# Engineering an antibody interface for GlpE

The target is GlpE, a bacterial thiosulfate sulfurtransferase. The binding site spans a helix, the loop leading into it, and neighbouring loop and strand surfaces.

Target sequence: MNNFKRISTTDANELILRQTNLIDIRDQNSFNTRHIDNAINLNDENIESFIKEADKKIPTIVYCYHGHSSQNAAQYLSSMGFTEVYSVDGGFEDWKKSVI

Starting antibody Fv: VH: DVQLQESGPSLVKPSQTLSLTCSVTGDSVSSEYWSWIRKFPGNRLEYMGYVSSSGSTFYNPSLKSRISITRDTSKNQYYLDLNSVTTEDTATYYCANPDFSYWGQGTLVTVSA VL: DIVLTQSPATLSVTPGNSVSLSCRASQSFLLLMHWYQQKSHESPRLLIKFANMLESGIPSRFSGSGSGTDFTLSINSVETEDFGMYFCQQEQSDLVTFGGGTKLEIK

In silico complex, binder last:
């Protein structure tokens, strides 16, 4: 079943303590300015290699600016064989408040 | 199934506030991102903004400070207020769920003296 | 903002023939490109997500392709029920934007 789950930033902070694929789908300038540690900025240039090479059995956590577009991105990755996929509610804008 | 329905006046005078309600069934406005979109004469679609699960908002910069999107979780409704309207704001207004898989029927709002 | 430019503005076709509708983006982005159909007096209907993934219940004669800045919606063997407006939409940027639309009409 191609599905994902939504999680809070609090739950995301707990989950990233495990080995995970942490995916930032924001634009490159936003990513370069500030992002969650160890995140991969997924874009048109690296998506094929990411899908081919990533461990699809570990949790995959997707975030965007506010948690809207990351839901569709999470659905997409689930359809590509990633077995445990999450979208972060509130996106980077909320998550950054709890990292510091 | 999610259903959305817009309601509000069909005619608004210039300089007044356009106020619309979206009533949602089959999902909760407190748990998602809920959007307003409008379609101008000539078939141009414009994304207006959303209210999020936390109550935070995002607005299209072209609408600047004229727009307000709010919600009432106890009624499972969310609202559009567009201030200082002009005839250029004449459009069919739609509410939509987070992934735009469900849209309301749309309500035509005419701004005319 | 990401500007989506759809072409042609109007496409006239005889039922049974195949068509392709173009959507070009002002900048490259991830595959968060979606296609909608809107018939007269109806709300938009989601057809394709992620440039090429057909929504449940949408006929298989519809397909999407493309990446980067160039995207295409194809309708193989157009049926009379397919006439109407078609819009592309992106949600990669913080601001969701739509293309200007292509009107598909009977020749």
């Amino acid at each position: 079943m191609n599905n994902f789950k939504r999680i809070s930033t609090t739950d995301a902070n707990e989950l990233i303590l495990r080995q995970t694929n942490l995916i930032d789908i924001r634009d490159q300038n936003s990513f370069n300015t500030r992002h969650i540690d160890n995140a991969i900025n997924l874009n048109d240039e690296n998506i094929e290699s990411f899908i081919k090479e990533a461990d699809k059995k570990i949790p995959t956590i997707v975030y965007c600016y506010h948690g809207h577009s990351s839901q569709n991105a999470a659905q997409y990755l689930s359809s590509m064989g990633f077995t445990e996929v999450y979208s972060v509610d509130g996106g980077f804008e909320d998550w950054k408040k709890s990292v510091i | 199934d999610v259903q959305l329905q817009e309601s509000g006046p069909s005619l608004v005078k210039p300089s007044q506030t356009l106020s619309l309600t979206c009533s949602v069934t089959g999902d909760s406005v407190s748990s998602e991102y809920w959007s307003w979109i409008r379609k101008f004469p000539g078939n141009r679609l414009e994304y207006m903004g959303y209210v999020s699960s936390s109550g935070s908002t995002f607005y299209n910069p072209s609408l600047k400070s004229r727009i307000s999107i709010t919600r009432d979780t106890s009624k499972n409704q969310y609202y559009l207020d567009l201030n200082s309207v002009t005839t250029e704001d004449t459009a069919t207004y739609y509410c939509a769920n987070p992934d735009f898989s469900y849209w309301g029927q749309g309500t035509l709002v005419t701004v005319s003296a | 903002d990401i500007v989506l430019t759809q072409s042609p503005a109007t496409l006239s076709v005889t039922p049974g023939n195949s068509v392709s509708l173009s959507c070009r983006a002002s900048q490259s982005f991830l595959l968060l490109m979606h296609w909608y159909q809107q018939k007269s007096h109806e709300s938009p209907r989601l057809l394709i997500k992620f440039a090429n993934m057909l929504e449940s219940g949408i006929p298989s004669r519809f397909s999407g392709s493309g990446s980067g800045t160039d995207f295409t919606l194809s309708i193989n063997s157009v049926e009379t029920e397919d006439f109407g407006m078609y819009f592309c939409q992106q949600e990669q940027s913080d601001l969701v934007t739509f293309g200007g639309g292509t009107k598909l009409e009977i020749k």

Residues are numbered sequentially along each chain, not by an antibody convention. The site includes the target's Tyr65–Gly67 loop, its helix from His68 to Met80, its Leu42–Ile47 patch and its Arg6. All structures here are predicted, and every verdict on binding is computed from their interfaces rather than measured. Each mutant is made from, and compared with, the best design so far, called the incumbent.

## Mutant 1

Heavy-chain Glu32→Thr, Tyr33→Leu and Pro98→His are together expected to reduce affinity. In the starting design, Glu32 forms a salt bridge with target Arg6, Tyr33 hydrogen-bonds to the backbone of target His66 and Gly90, and the Pro98 backbone bonds to target His68. Threonine lacks the charge and leucine the hydroxyl, but the mutant cannot be placed reliably, so its contacts are unknown.

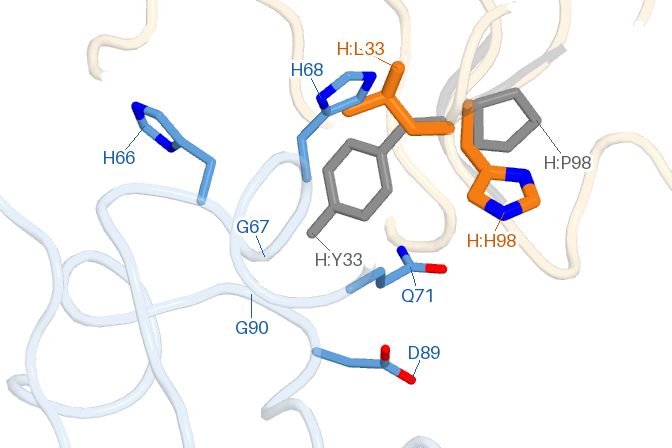
Heavy-chain Tyr33→Leu and Pro98→His laid onto the earlier pose near target His66, His68 and Gly90, with old side chains gray, new ones orange and target residues blue. These views use one predicted model apiece and draw its polar contacts as dashes; the text goes by what most predictions agree on, which may be fewer bonds.

## Mutant 2

Light-chain Leu32→Phe is superior by the score and is carried forward. Leucine rests against target Asn72, whereas phenylalanine reaches target Ala73 and Tyr76. The larger ring probably suits this hydrophobic part of the helix, outweighing lost hydrogen bonds from light-chain Lys49 and Gln92.

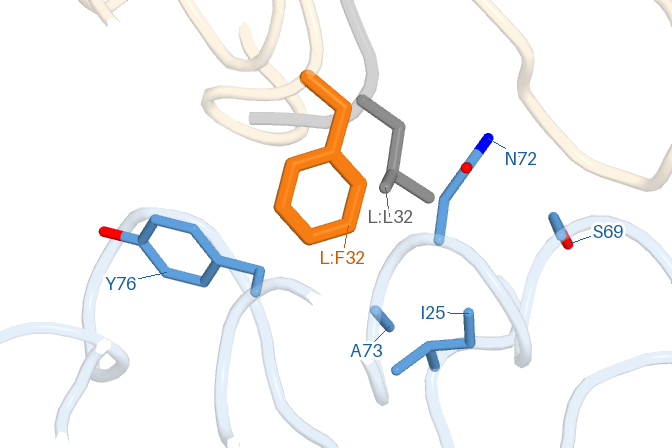
Light-chain Leu32→Phe beside target Asn72, Ala73 and Tyr76.

## Mutant 3

Heavy-chain Ser31→Arg with light-chain Glu91→Ala and Gln92→Lys is expected to reduce affinity greatly. Arg31 keeps the backbone bond to target Arg6, and Lys92 adds one to target Ser69. Alanine, however, cannot make glutamate's hydrogen bonds to target His68 and Ser69, a plausible cause that this combination does not isolate.

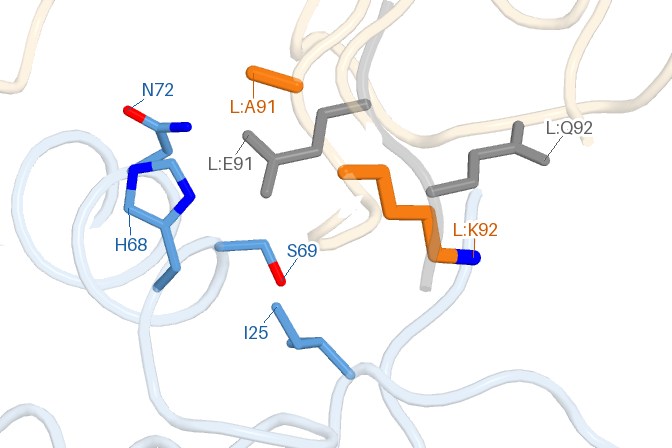
Light-chain Glu91→Ala and Gln92→Lys near target His68, Ser69 and Asn72.

## Mutant 4

Combining heavy-chain Ser31→Arg, Tyr33→Trp and Pro98→Leu with light-chain Ser93→Asp is expected to enhance affinity, and all four enter the incumbent. Trp33 gives up tyrosine's hydrogen bonds but still covers target Gly67 and His68. Leu98 trades a backbone bond for packing against target His68 and Gln71, Asp93 adds a backbone bond to target His68, and Arg31 keeps its bond to target Arg6. Better burial around target His68 may offset the losses, which include the heavy-chain Glu32 salt bridge.

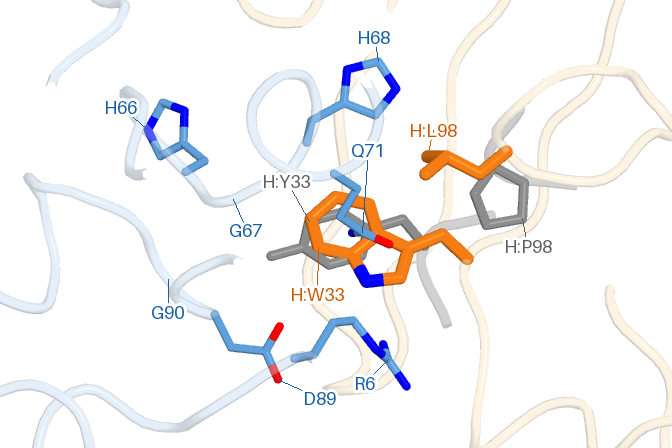
Heavy-chain Tyr33→Trp and Pro98→Leu near target Gly67, His68 and Gln71.

## Mutant 5

With heavy-chain Tyr50→Phe and light-chain Phe29→Tyr, Leu30→Phe and Leu31→Met, the design is inferior by the score. Phe50 still meets target His68, and Tyr29 and Phe30 gain backbone bonds to target Asp44. However, Phe30 loses leucine's contact with target Ile25, and light-chain Asp94 loses its bond to target His66. These mixed changes reveal no single cause.

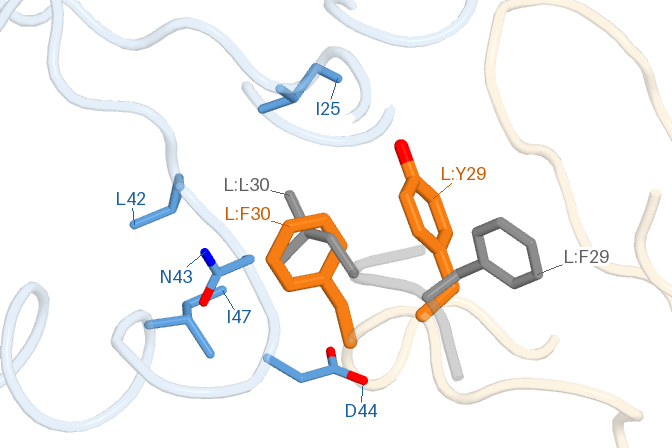
Light-chain Leu30→Phe and Phe29→Tyr near target Ile25, Asp44 and Ile47.

## Mutant 6

Heavy-chain Leu98→Asp alone is expected to reduce affinity. Leucine lies against target His68 and Gln71, which aspartate only grazes. The loss of packing, perhaps compounded by the cost of shielding a charge from water, is the likely explanation.

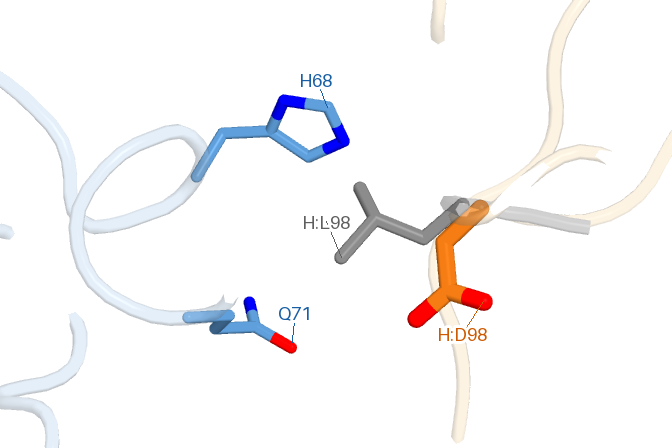
Heavy-chain Leu98→Asp beside target His68 and Gln71.

## Mutant 7

Heavy-chain Arg31→Met plus light-chain Phe50→Leu, Asp93→Glu and Asp94→Val is far inferior by the score. In the incumbent, light-chain Phe50 spans target Asn72, Gln75 and Tyr76, while Asp94 hydrogen-bonds to target His66. Leucine offers less surface and valine no polar side chain, but without a dependable model of this complex the explanation remains tentative.

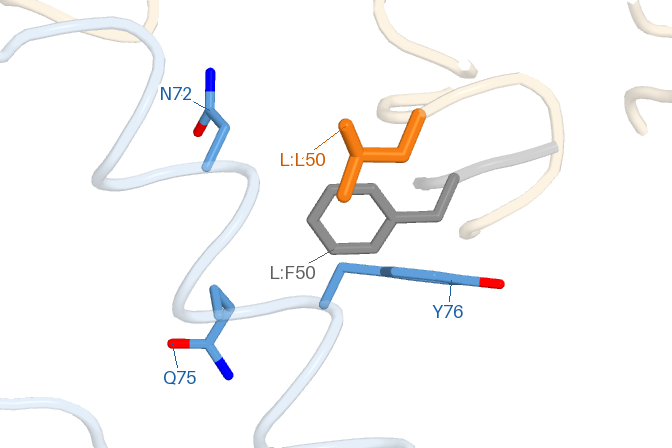
Light-chain Phe50→Leu with target Asn72, Gln75 and Tyr76.

## Mutant 8

Heavy-chain Trp33→Tyr and Tyr50→Phe, joined by light-chain Phe32→Trp and Asp94→Thr, are expected to reduce affinity sharply. Tyr33 recovers its bonds to the target backbone, and Phe50 and Trp32 both stay in contact. Thr94 exchanges a hydrogen bond to target His66 for packing against target Tyr65. The contacts do not account for so large a decline.

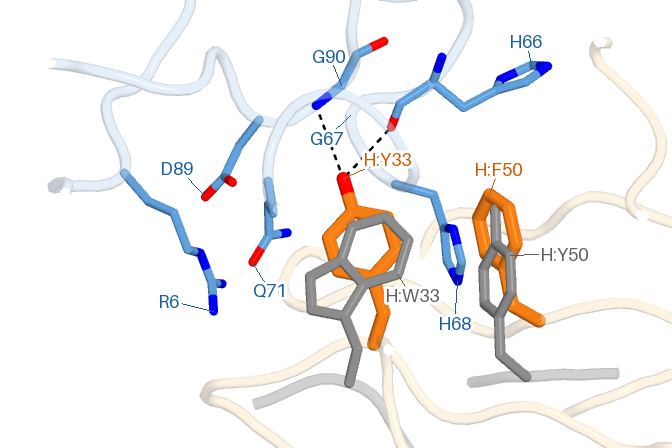
Heavy-chain Trp33→Tyr and Tyr50→Phe near target His66, His68 and Gly90.

## Mutant 9

The single substitution heavy-chain Phe58→Tyr is inferior by the score. Neither ring holds a steady target contact, so the effect seems indirect. Light-chain Asp93 now lies near the similarly charged target Asp27, and light-chain Leu30 loses contact with target Leu42.

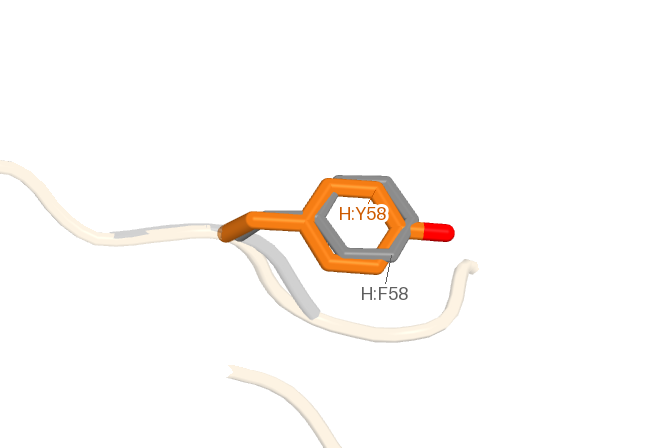
Heavy-chain Phe58→Tyr, with no target residue near enough to draw.

## Mutant 10

Heavy-chain Trp33→Gln, Tyr50→Asn and Ser53→Asp with light-chain Phe32→Gln are expected to reduce affinity. Three rings that covered target Gly67, His68 and Tyr76 become amides that scarcely reach the surface. Asp53 turns a hydrogen bond with target Arg6 into a salt bridge, but also sits near the negative target Asp89. The new ion pair apparently cannot repay the lost packing.

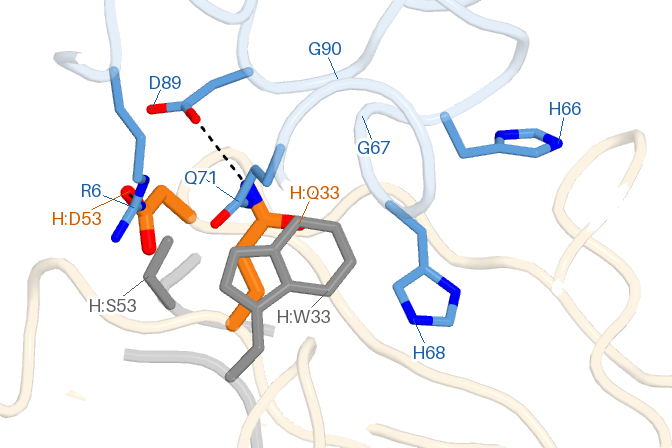
Heavy-chain Trp33→Gln and Ser53→Asp near target Arg6, Gly67 and Asp89.

## Mutant 11

Heavy-chain Phe58→Tyr and Asp99→Ser with light-chain Leu31→Gly give a design superior by the score, which becomes the incumbent. None of these positions has much target contact before or after. Instead, the light-chain Leu30 backbone gains a bond to target Asp44, and light-chain Lys49 regains its bond to target Asn72. Glycine's flexibility may let its loop settle, although this is not tested separately. Since Tyr58 alone is unfavourable, the gain presumably depends on one or both of its companions.

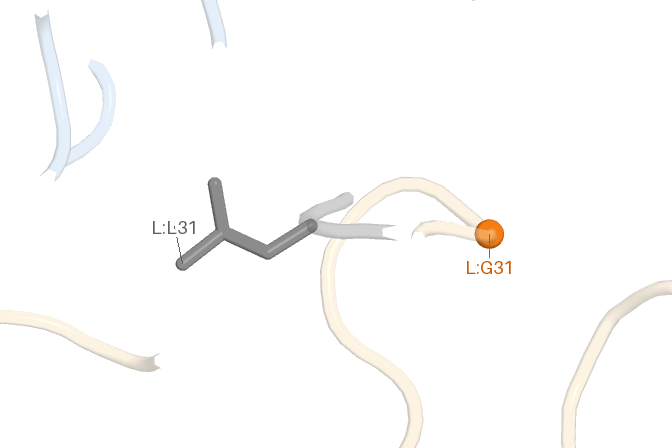
Light-chain Leu31→Gly, with the parent binder laid onto the mutant's pose and no target residue near enough to draw.

## Mutant 12

Introducing heavy-chain Trp33→His with light-chain Phe32→Gln and Lys49→Thr is expected to reduce affinity substantially. His33 keeps target Gly67 but loses target His68, Gln32 keeps target Tyr76 but loses target Ala73, and the short Thr49 no longer bonds to target Asn72. The antibody also shifts, suggesting that these smaller side chains anchor it less well.

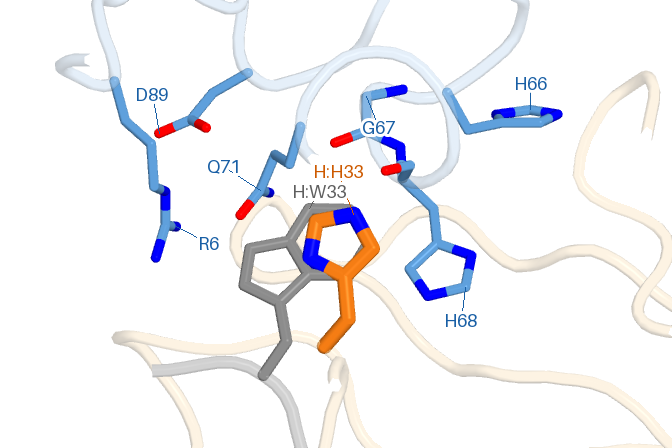
Heavy-chain Trp33→His near target Gly67 and His68.

## Mutant 13

Heavy-chain Tyr50→Lys and Leu98→Arg with light-chain Phe29→Gly and Asp93→Lys prove far inferior by the score. Lys50 and Arg98 find hydrogen bonds to target His68 and Asn72, respectively. Yet Arg98 leaves target His68, Gly29 leaves target Ser69, and Lys93 loses backbone bonds to both. Bringing three positive charges into the interface may add a desolvation penalty.

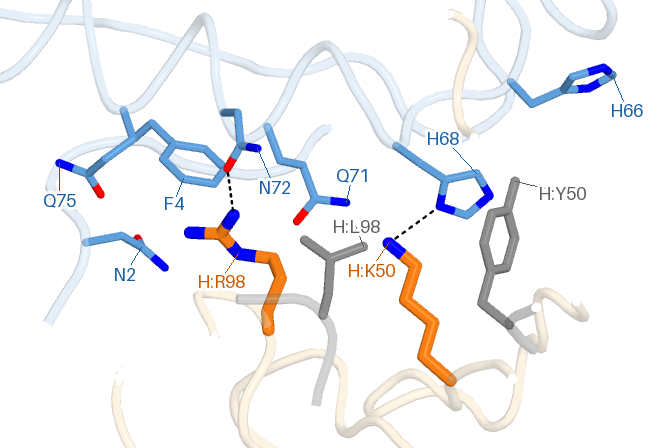
Heavy-chain Leu98→Arg and Tyr50→Lys near target Phe4, His68, Gln71 and Asn72.

## Mutant 14

Together, heavy-chain Tyr50→Thr and Leu98→Tyr and light-chain Phe32→Tyr and Asp94→Glu are expected to reduce affinity. Thr50 only brushes target His68, and Tyr98 exchanges that histidine for target Phe4. Tyr32 gains a bond to the backbone of target Ala73, while Glu94 loses one to target His66. Thinner packing around target His68 may contribute.

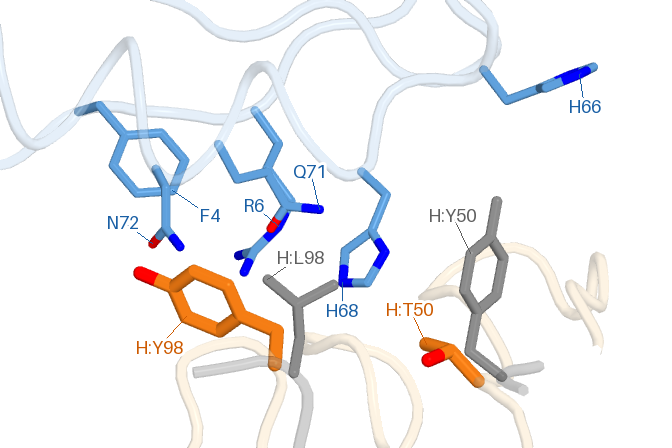
Heavy-chain Leu98→Tyr and Tyr50→Thr near target Phe4, His68 and Gln71.

## Mutant 15

On its own, heavy-chain Tyr50→Gly is inferior by the score. Removing the ring ends this position's contact with target His68, and hydrogen bonds elsewhere to target Arg6, Asp44 and Asn72 also disappear. The tyrosine therefore seems to provide local packing and to steady the wider interface.

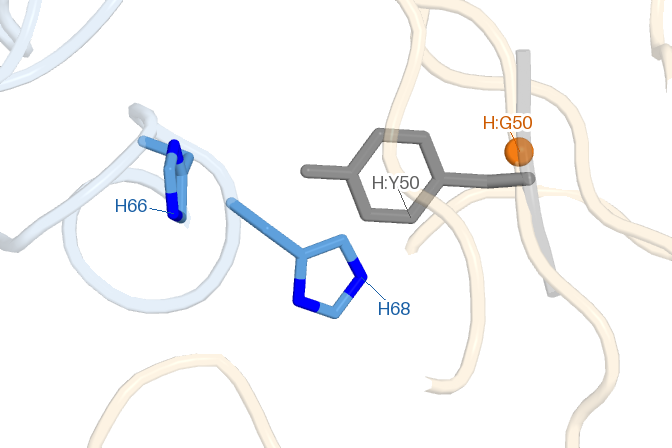
Heavy-chain Tyr50→Gly beside target His66 and His68.

## Mutant 16

Heavy-chain Trp33→Asn and Leu98→Lys, with the light-chain reversion Phe32→Leu, are expected to reduce affinity. Asn33 hydrogen-bonds to target Gln71, and Leu32 still meets target Ala73 and Tyr76. Neither new heavy-chain residue covers target His68, however, again suggesting that an added polar contact does not replace that packing.

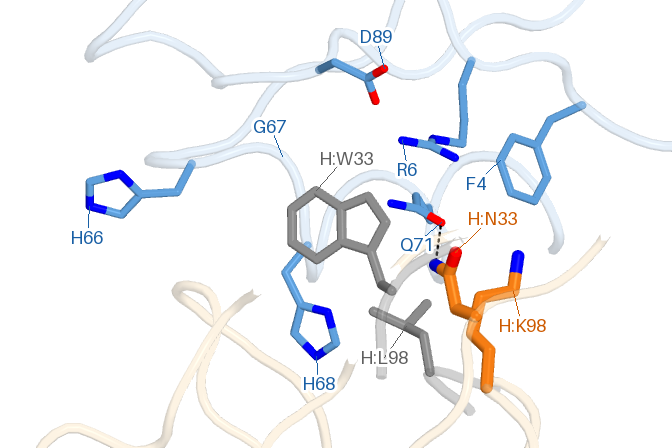
Heavy-chain Trp33→Asn and Leu98→Lys near target Gly67, His68 and Gln71.

## Mutant 17

Heavy-chain Leu98→Met with light-chain Leu30→Tyr and Phe32→Tyr is markedly inferior by the score. Methionine preserves leucine's contacts, but Tyr30 loses target Leu42 and Tyr32 loses target Ala73. Light-chain Lys49 and Asp93 also lose bonds to target Asn72 and His68, respectively. The bulkier, more polar tyrosines may unsettle the light-chain fit, though their separate effects are unknown.

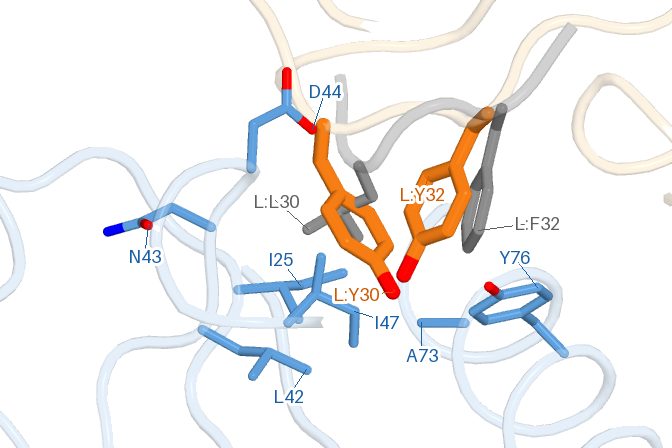
Light-chain Leu30→Tyr and Phe32→Tyr near target Leu42, Ile47, Ala73 and Tyr76.

## The final design and its lessons

Mutant 11 is the best overall, far superior to the start by the score and with a confidently predicted interface. It carries heavy-chain Ser31→Arg, Tyr33→Trp, Phe58→Tyr, Pro98→Leu and Asp99→Ser, and light-chain Leu31→Gly, Leu32→Phe and Ser93→Asp.

Final sequence: VH: DVQLQESGPSLVKPSQTLSLTCSVTGDSVSREWWSWIRKFPGNRLEYMGYVSSSGSTYYNPSLKSRISITRDTSKNQYYLDLNSVTTEDTATYYCANLSFSYWGQGTLVTVSA VL: DIVLTQSPATLSVTPGNSVSLSCRASQSFLGFMHWYQQKSHESPRLLIKFANMLESGIPSRFSGSGSGTDFTLSINSVETEDFGMYFCQQEQDDLVTFGGGTKLEIK

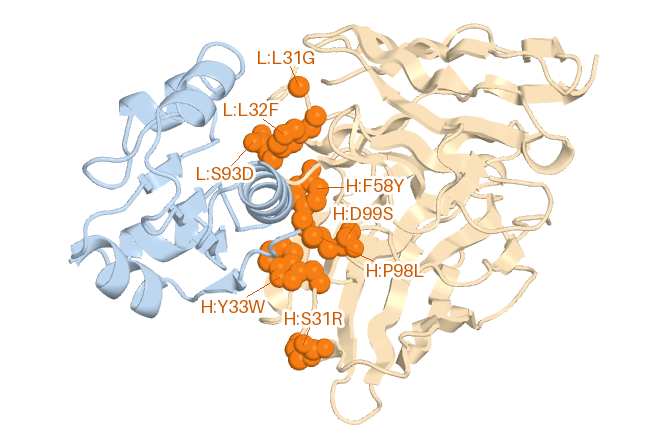
The final complex, with the target pale blue, the binder pale orange and side chains that differ from the start as orange spheres.

The predictions favor enclosing target His68 with aromatic heavy-chain Trp33 and Tyr50 and aliphatic Leu98. They also favor hydrophobic light-chain Phe32, Phe50 and Met53 around target Tyr76, and light-chain Leu30 against target Leu42 and Ile47. Single substitutions support light-chain Phe32 and heavy-chain Tyr50 and Leu98; the other preferences are inferred from combinations or modelled contacts.

Around this packing, the favored design places hydrogen bonds from light-chain Lys49 and Glu91 to target Asn72, from light-chain Asp94 to target His66, and from heavy-chain Ser53 to target Arg6. Heavy-chain Arg31 and light-chain Leu30 and Asp93 bond through their backbones, so loop shape probably matters too. The predictions argue against replacing the central rings with small or polar side chains, placing a charge at heavy-chain position 98, or giving up packing for an extra hydrogen bond or salt bridge.